The binder covers a surface of a bacterial acyl-CoA thioesterase where an exposed strand edge runs beside a helix, with nonpolar patches bordered by charged side chains. The starting design, a 74-residue minibinder, lays its first helix across this surface and pairs its own strands with that edge.

Target sequence: MALPAKPVCESAINDQTAIVFPNDINVIGTLYGGRAMEMADEVAAIVAKRHSGVTCVTLGIDSVRFLAPARHGDILIFKAAVNRVWRTSMEVGMKILADDFHTMQRKHIVSAYFTFVGVDANMKPVELPQVIPQTDEEKRRFEQADERRKARMAVAR

Starting binder sequence: SELEERLEVFRSFFRAFVAIRNRYKGYGFELWARKVTITEGGKEYTFEFTLSADDDDFEEVEEKALEKFEEKYG

The two are predicted to dock like this:
């Protein structure tokens, strides 16, 4: 009953968008980092679900970089893909871009790496299909995910 | 101030992190965050923390992380 491997692109999200609304900003007019991460977790969970076919639980988030602010009215663009699958867990890479409301100049505002575990109806870990990286970039991300896992295992508490 | 803005970004992230963990409370999973980096004015500021599935005192975890941040960058 081996699960067939799937190409990275089959589950990837490349252009899911959202508008930064007044409820999403702090007093100085910039997007809350936490709000950005809530949206990112939801998008990453969709990618994880598409790949695995099962419910996925967020186990961790690492290498989160808040690179630039987003402001009221900016258009966020979410890009997410499975980087690597181990046995019951996977890493989903997340990149958030923002198009400036006035100029439409695009900037990279967030990057992060989400770790998910796939679970059954009883919330027990299940084995996941492997991912097939096809492009040079997907292969690079696949190899780099192992380095992040090693770092997680070395510092895990 | 700049310090207060950096701390507010962290607090915002931490509250979202707790919300994510609470979706799965009771199932024995540990939720962790590592190397949360904030870039401001060309400088990088880093936070690290772990929240156990069994922890009930998220304020203590947050307080420890902020203390480490202030020791490093204050």
């Amino acid at each position: 009953m081996a699960l067939p491997a799937k190409p990275v692109c089959e589950s990837a999200i490349n252009d899911q968008t959202a508008i930064v609304f007044p409820n999403d900003i702090n007093v100085i007019g910039t997007l809350y980092g936490g709000r950005a991460m809530e949206m990112a977790d939801e998008v990453a969970a969709i990618v994880a679900k598409r790949h695995s076919g099962v419910t996925c639980v967020t186990l961790g988030i690492d290498s989160v970089r808040f690179l630039a602010p987003a402001r009221h009215g900016d258009i966020l663009i979410f890009k997410a893909a499975v980087n690597r699958v181990w046995r019951t867990s996977m890493e989903v890479g997340m990149k958030i871009l923002a198009d400036d409301f006035h100029t439409m100049q695009r900037k990279h505002i967030v990057s992060a790496y989400f770790t998910f575990v796939g679970v059954d109806a009883n919330m027990k870990p299940v084995e996941l299909p492997q991912v097939i990286p096809q492009t040079d970039e997907e292969k690079r991300r696949f190899e780099q995910a192992d380095e992040r896992r090693k770092a997680r295992m070395a510092v895990a508490r | 101030s700049e310090l207060e803005e950096r701390l507010e970004v962290f607090r915002s992230f931490f509250r979202a992190f707790v919300a994510i963990r609470n979706r799965y409370k009771g199932y024995g999973f540990e939720l962790w965050a590592r190397k949360v980096t904030i870039t401001e004015g060309g400088k990088e500021y880093t936070f690290e923390f772990t929240l156990s599935a069994d922890d009930d005192d998220f304020e203590e975890v947050e307080e420890k992380a902020l203390e480490k941040f202030e020791e490093k960058y204050g």

All structures and effects on binding here are computed from a model of the interface, and none is measured. Each variant is compared with the parent sequence, meaning the best design up to that point. Replacements are always in the binder.

## Positions 7, 30, 39 and 58

What follows from L to K at position 7, E to P at 30, T to V at 39 and F to D at 58? Binder T39 makes a backbone hydrogen bond with target F66 and rests on L67, E30 grazes target L59, and the others have no steady contact.

The variant comes out far ahead in the prediction and becomes the parent sequence. V39 keeps the threonine's contacts, plausibly offering target L67 a less polar neighbor, while K7, P30 and D58 make no steady contact. No single replacement can be credited.

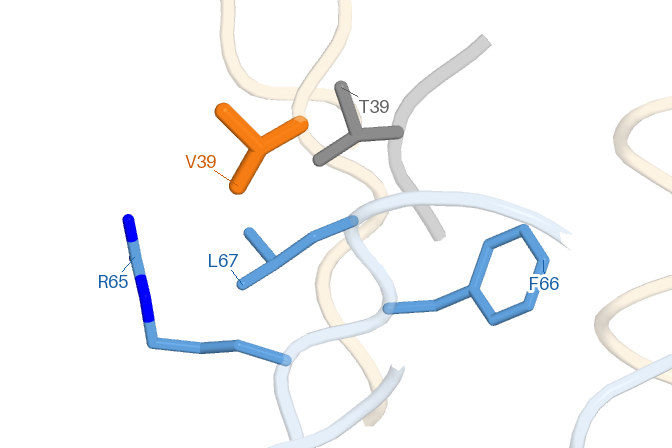
T to V at position 39 beside target R65, F66 and L67, with the old side chain gray, the new one orange and target residues blue. Each close-up shows one of several predicted models, with close polar atoms joined by dashes; the text follows the consensus of the predictions, so the two can differ.

## Position 16

Binder A16, in the first helix, lies against target G34, M37 and E38. What does A to W at position 16 do?

The prediction is about level, so the parent sequence stays. Tryptophan also reaches target D41 and I61, but binder F13, F17 and I20 each give up some contact, which may cancel the gain.

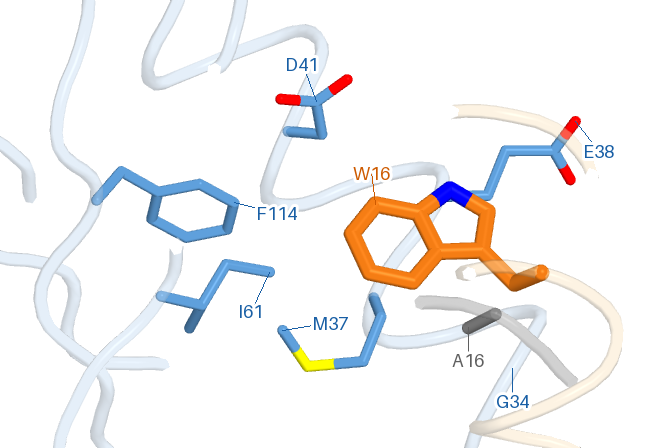
A to W at position 16, with target G34, M37, E38, D41 and I61.

## Positions 16 and 35

How about A to L at position 16 with K to F at 35? The alanine sits on the target helix, and the loop lysine only brushes target V64.

Little change is expected, and neither is kept. L16 touches target G34 and E38 but not M37, and F35 merely skims target F66. The added nonpolar bulk apparently finds little to cover.

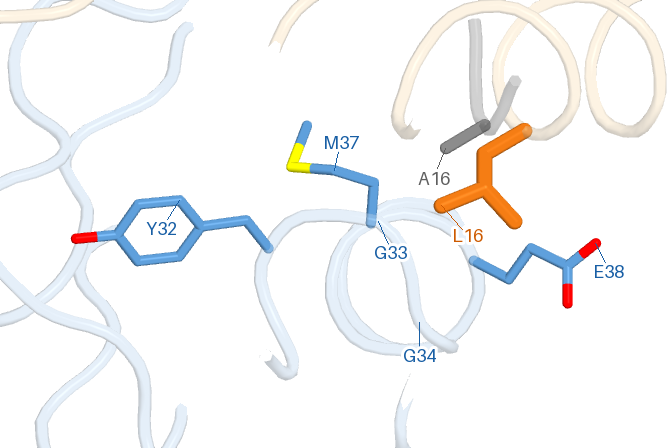
A to L at position 16, near target G34, M37 and E38.

## Positions 8, 17, 19 and 31

What comes of E to F at position 8, F to V at 17, A to K at 19 and L to I at 31? On the target, the old residues respectively touch Y32, cover I61 and V64, graze E38, and meet V155 and A156.

The set is expected to hurt and is dropped. Binder K19 gains a salt bridge to target E38 and I31 moves onto target L59, but F8 leaves target Y32 and V17 scarcely reaches target I61. The lost packing may outweigh the new charge pair.

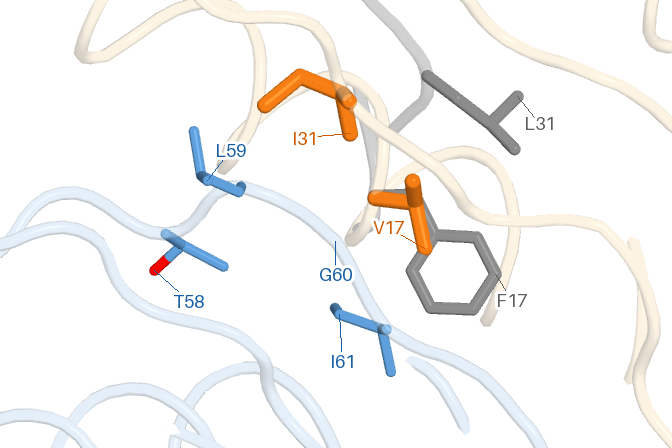
L to I at position 31 and F to V at 17 near target T58 through I61, with the old binder laid onto the new pose.

## Positions 8, 16, 17 and 23

Binder E8 touches target Y32, A16 the target helix, and F17 target I61 and V64, while R23 forms a salt bridge with target D41. What happens with E to K at position 8, A to V at 16, F to Y at 17 and R to K at 23?

This variant falls far behind in the prediction. Neither lysine holds a steady contact, V16 misses target M37, and Y17 trades target V64 for G60. Keeping a positive charge at 23 does not preserve the salt bridge here, though the blame may be shared.

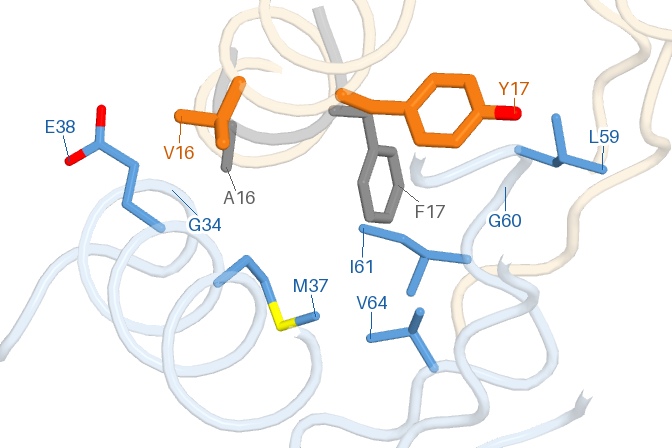
A to V at position 16 and F to Y at 17, with target G34, M37, E38, G60, I61 and V64.

## Positions 8, 16, 17 and 33

What about E to I at position 8, A to K at 16, F to Y at 17 and A to N at 33? The first three start against target Y32, the target helix, and target I61 and V64, respectively; binder A33 grazes target I61.

These are expected to hurt badly. The model cannot place the binder with confidence, so no contacts are available to explain why.

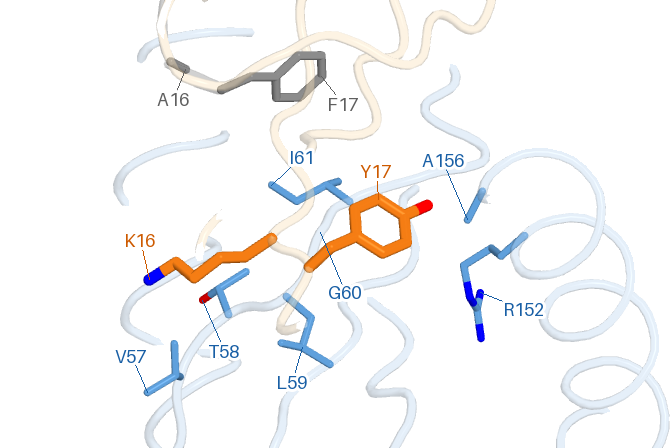
F to Y at position 17 and A to K at 16, with the variant laid onto the earlier pose and target V57 through I61, R152 and A156 drawn.

## Position 8

Binder E8 rests on target Y32. What does E to F at position 8 do alone?

It comes out behind in the prediction. The ring settles on target N26 instead of Y32, and binder A16 loses target E38. An aromatic partner nearby evidently does not guarantee that two rings will meet.

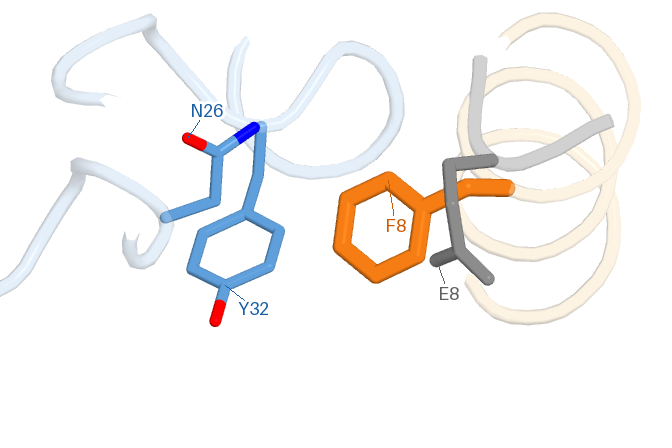
E to F at position 8, with target N26 and Y32.

## Positions 13 and 36

Binder F13 nestles among target G33, G34, M37, V64, F66 and V110, and V36 also touches target V64. How does F to Q at position 13 fare with V to F at 36?

The pair lands far behind in the prediction, and no reliable binding arrangement emerges. A polar amide probably suits that nonpolar patch poorly, although crowding at 36 could contribute.

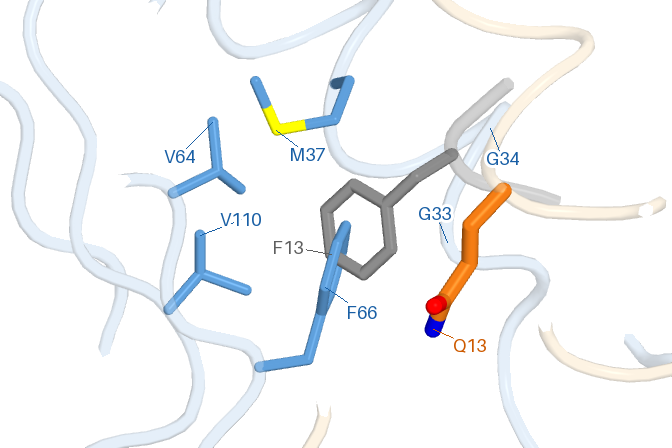
F to Q at position 13, among target G33, G34, M37, V64, F66 and V110.

## Positions 20 and 36

What is the effect of I to F at position 20 and V to Y at 36? The isoleucine lies on target D41 and T58, the valine on target V64.

The predicted harm is large. F20 adds target I61 and Y36 adds target F66, but the binder's helix loses contacts, including the hydrogen bond from S12 to target G34. The larger rings may nudge that helix out of place.

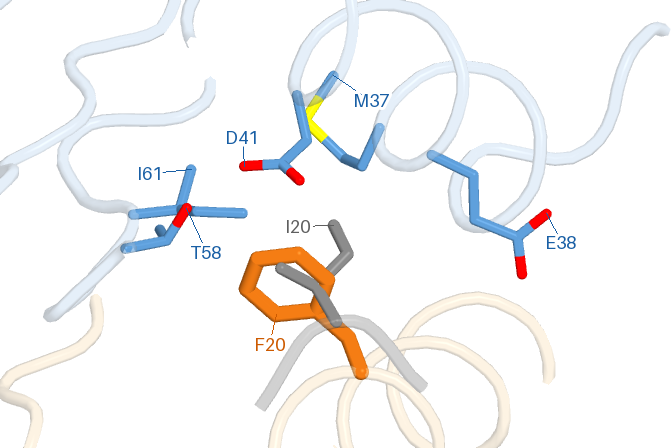
I to F at position 20, with target D41, T58 and I61.

## Positions 8, 13, 20 and 23

How does the helix respond to E to Q at position 8, F to Q at 13, I to L at 20 and R to L at 23? In order, the old residues engage the target at Y32, the nonpolar patch, D41 and T58, and D41 again.

The variant trails by a wide margin in the prediction. Q13 retains only target F66, L20 just brushes target I61, and Q8 and L23 hold nothing steadily. Losing packing and a salt bridge together is the likely cause.

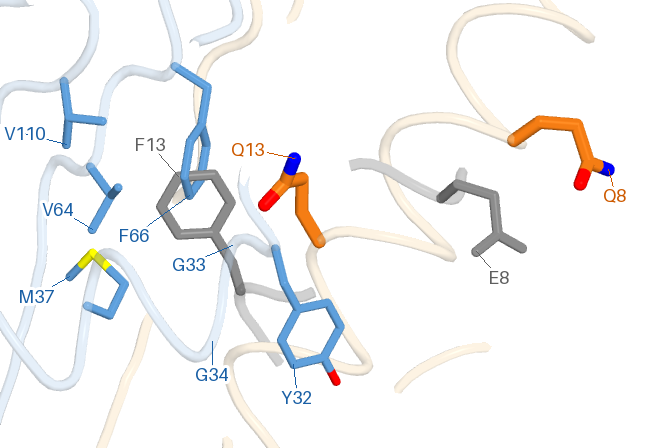
F to Q at position 13 and E to Q at 8, with target Y32, M37, V64 and F66.

## Positions 12, 16, 23 and 27

Binder S12 touches target Y32 and hydrogen-bonds to the backbone of G34; A16 meets the target helix, R23 target D41, and Y27 target M123. What follows from S to L at position 12, A to V at 16, R to Y at 23 and Y to D at 27?

This is expected to hurt greatly, and the binder's placement becomes uncertain. Removing the serine hydroxyl, the arginine charge or the tyrosine ring could each matter.

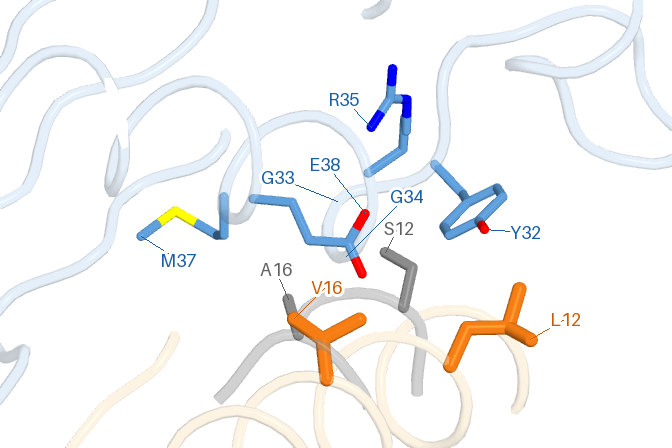
A to V at position 16 and S to L at 12, with target Y32, G34, M37 and E38.

## Position 39

Binder V39 pairs with the backbone of target F66 and touches L67. What does V to L at position 39 bring?

Leucine comes out behind in the prediction, despite keeping both contacts and adding target R65. The contacts do not explain this; valine's greater preference for strands might.

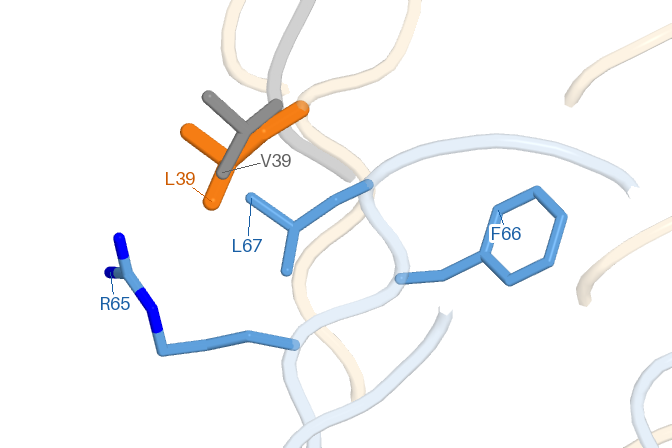
V to L at position 39, beside target R65, F66 and L67.

## Positions 24, 31, 34 and 37

What happens with Y to L at position 24, L to M at 31, R to M at 34 and T to W at 37? On the target, the tyrosine covers V57 and M123, the leucine V155 and A156, and the arginine V155, while the threonine pairs with the backbone of V64 and F66.

The combination ends up far behind in the prediction. W37 keeps its pairing and adds target S63 and R65, but L24 loses target M123, the methionines change partners, and binder W32 loses its backbone bond to target I61. Disturbed strand pairing may be part of the cost.

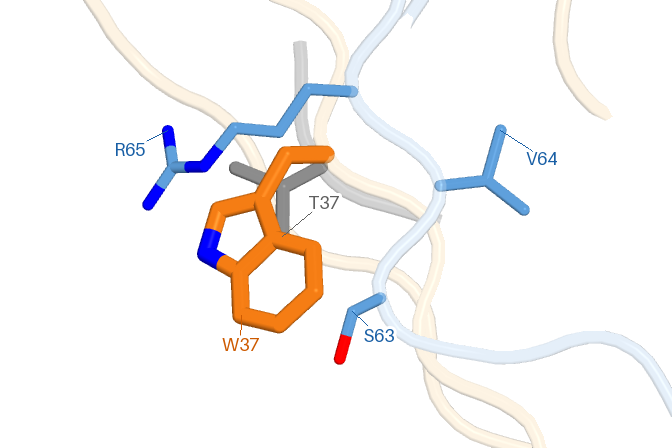
T to W at position 37, with target S63, V64 and R65.

## Positions 5 and 16

Binder E5 has no steady contact in this parent sequence, and A16 faces target G34, M37 and E38. How do E to Q at position 5 and A to R at 16 fare?

They are expected to hurt. Yet R16 keeps the packing, hydrogen-bonds to target G34 and forms a salt bridge with E38, while Q5 grazes target I28. These contacts leave the decline unexplained.

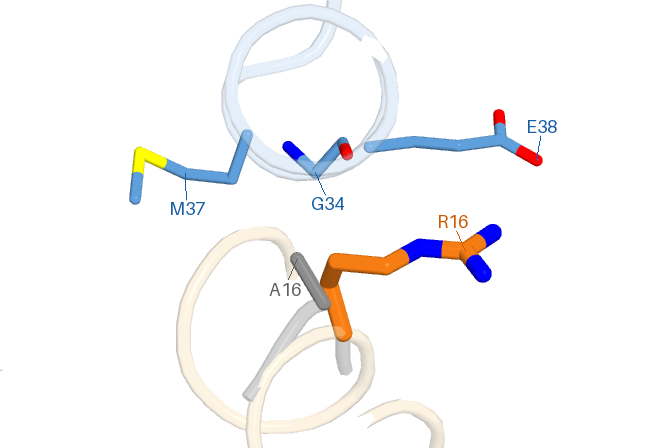
A to R at position 16, with target G34, M37 and E38.

## Positions 38 and 55

What do I to L at position 38 and D to E at 55 do? Binder I38 leans on target F66, and D55 has no steady partner.

The pair comes out ahead in the prediction and is carried forward. L38 still touches target F66, and E55 remains unengaged. Elsewhere, binder R23 gains a salt bridge to target E42 and Y24 reaches target T55. A subtle resettling may be responsible, but the replacements cannot be separated.

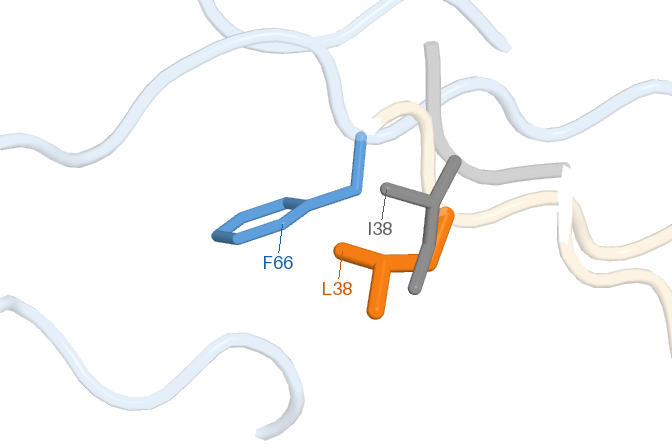
I to L at position 38, beside target F66.

## Position 29

Binder F29 spreads from a loop over target V57, L59, V117, V119 and M123. What does F to V at position 29 do?

It is expected to hurt severely. Valine reaches only target V57 and L59, and binder Y24 loses target T55 and M123. This broad nonpolar patch seems to need a large side chain.

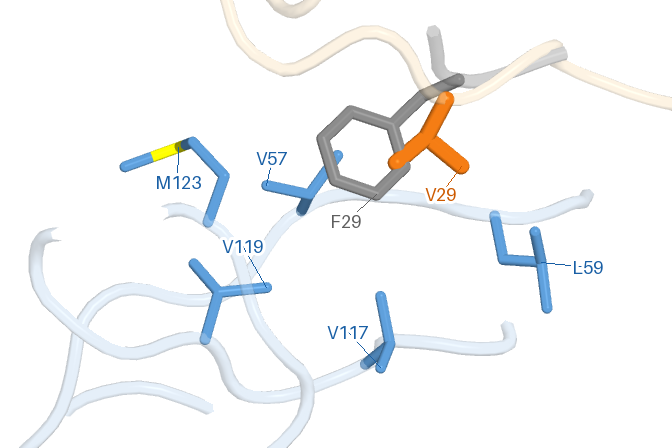
F to V at position 29, with target V57, L59, V117, V119 and M123.

## Position 17

Binder F17 now touches target M37 and I61. What about F to M at position 17?

Methionine is expected to help and enters the parent sequence. It touches only target I61, but binder W32 gains a hydrogen bond to target D62 and V36 reaches target F66, while some other contacts fade. A flexible nonpolar chain may let the neighbors settle more comfortably.

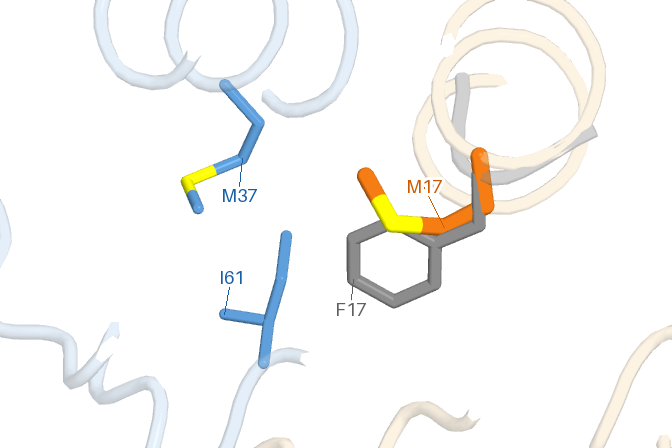
F to M at position 17, with target M37 and I61.

## Positions 13, 29, 31 and 39

What comes of F to Y at position 13, F to L at 29, L to W at 31 and V to I at 39? On the target, the old residues respectively meet M37, V64 and F66; V57 and V117; T58; and F66 and L67.

The prediction puts this variant far behind. Y13 keeps its partners, W31 hydrogen-bonds to the backbone of target T58, and I39 adds target R65. However, L29 loses target V117, and binder R34 loses its backbone bond to target I61. Shrinking position 29 may again be costly, as may a hydroxyl at 13.

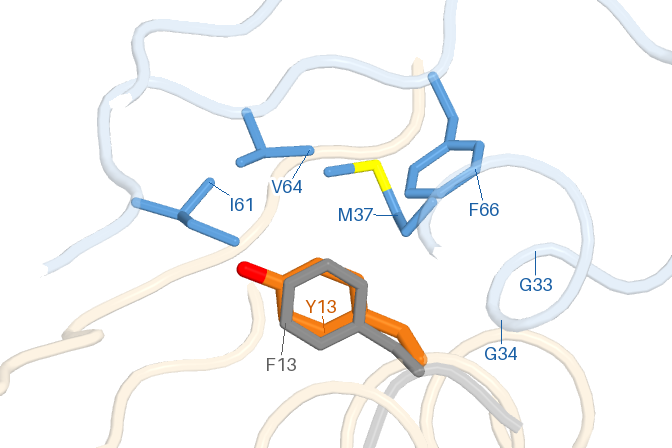
F to Y at position 13, with target M37, V64 and F66.

## What this target wants

The best design carries K7, M17, P30, L38, V39, E55 and D58. It comes out far ahead of the start in the prediction, with a confidently modelled interface.

Final binder sequence: SELEERKEVFRSFFRAMVAIRNRYKGYGFPLWARKVTLVEGGKEYTFEFTLSADEDDDEEVEEKALEKFEEKYG

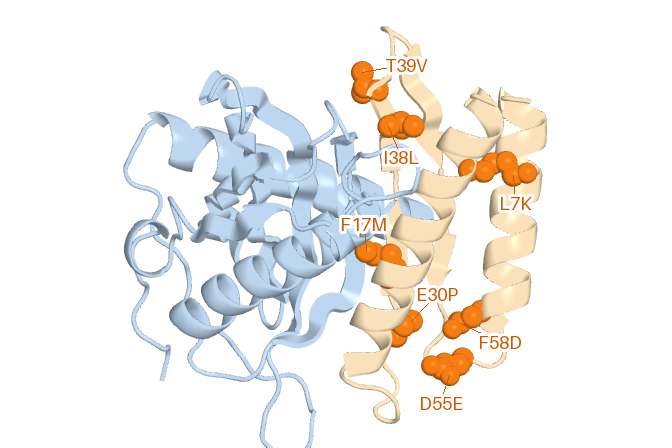
The whole final complex, with the target pale blue, the binder pale orange and side chains that differ from the start as orange spheres.

The predictions favor a binder that pairs with the target's strand edge from L59 to F66, using the backbone of binder W32, R34, K35, T37 and V39. Among side chains, they favor a large nonpolar ring at 29 over target V57 and V117, flexible methionine at 17 against target I61, and valine over leucine at 39. Phenylalanine at 13 appears to suit target M37, V64 and F66, though it is changed only in combinations. The same caution applies to keeping binder S12 for its hydrogen bond to target G34, I20 against target T58, and R23 beside target D41 and E42.

The predictions argue against shrinking position 29, putting phenylalanine at 8 and, less certainly, adding polarity at 13 or rings at 36. Position 16 tolerates bulk without a predicted gain, and extra contacts or salt bridges alone are no guarantee of a better modelled interface.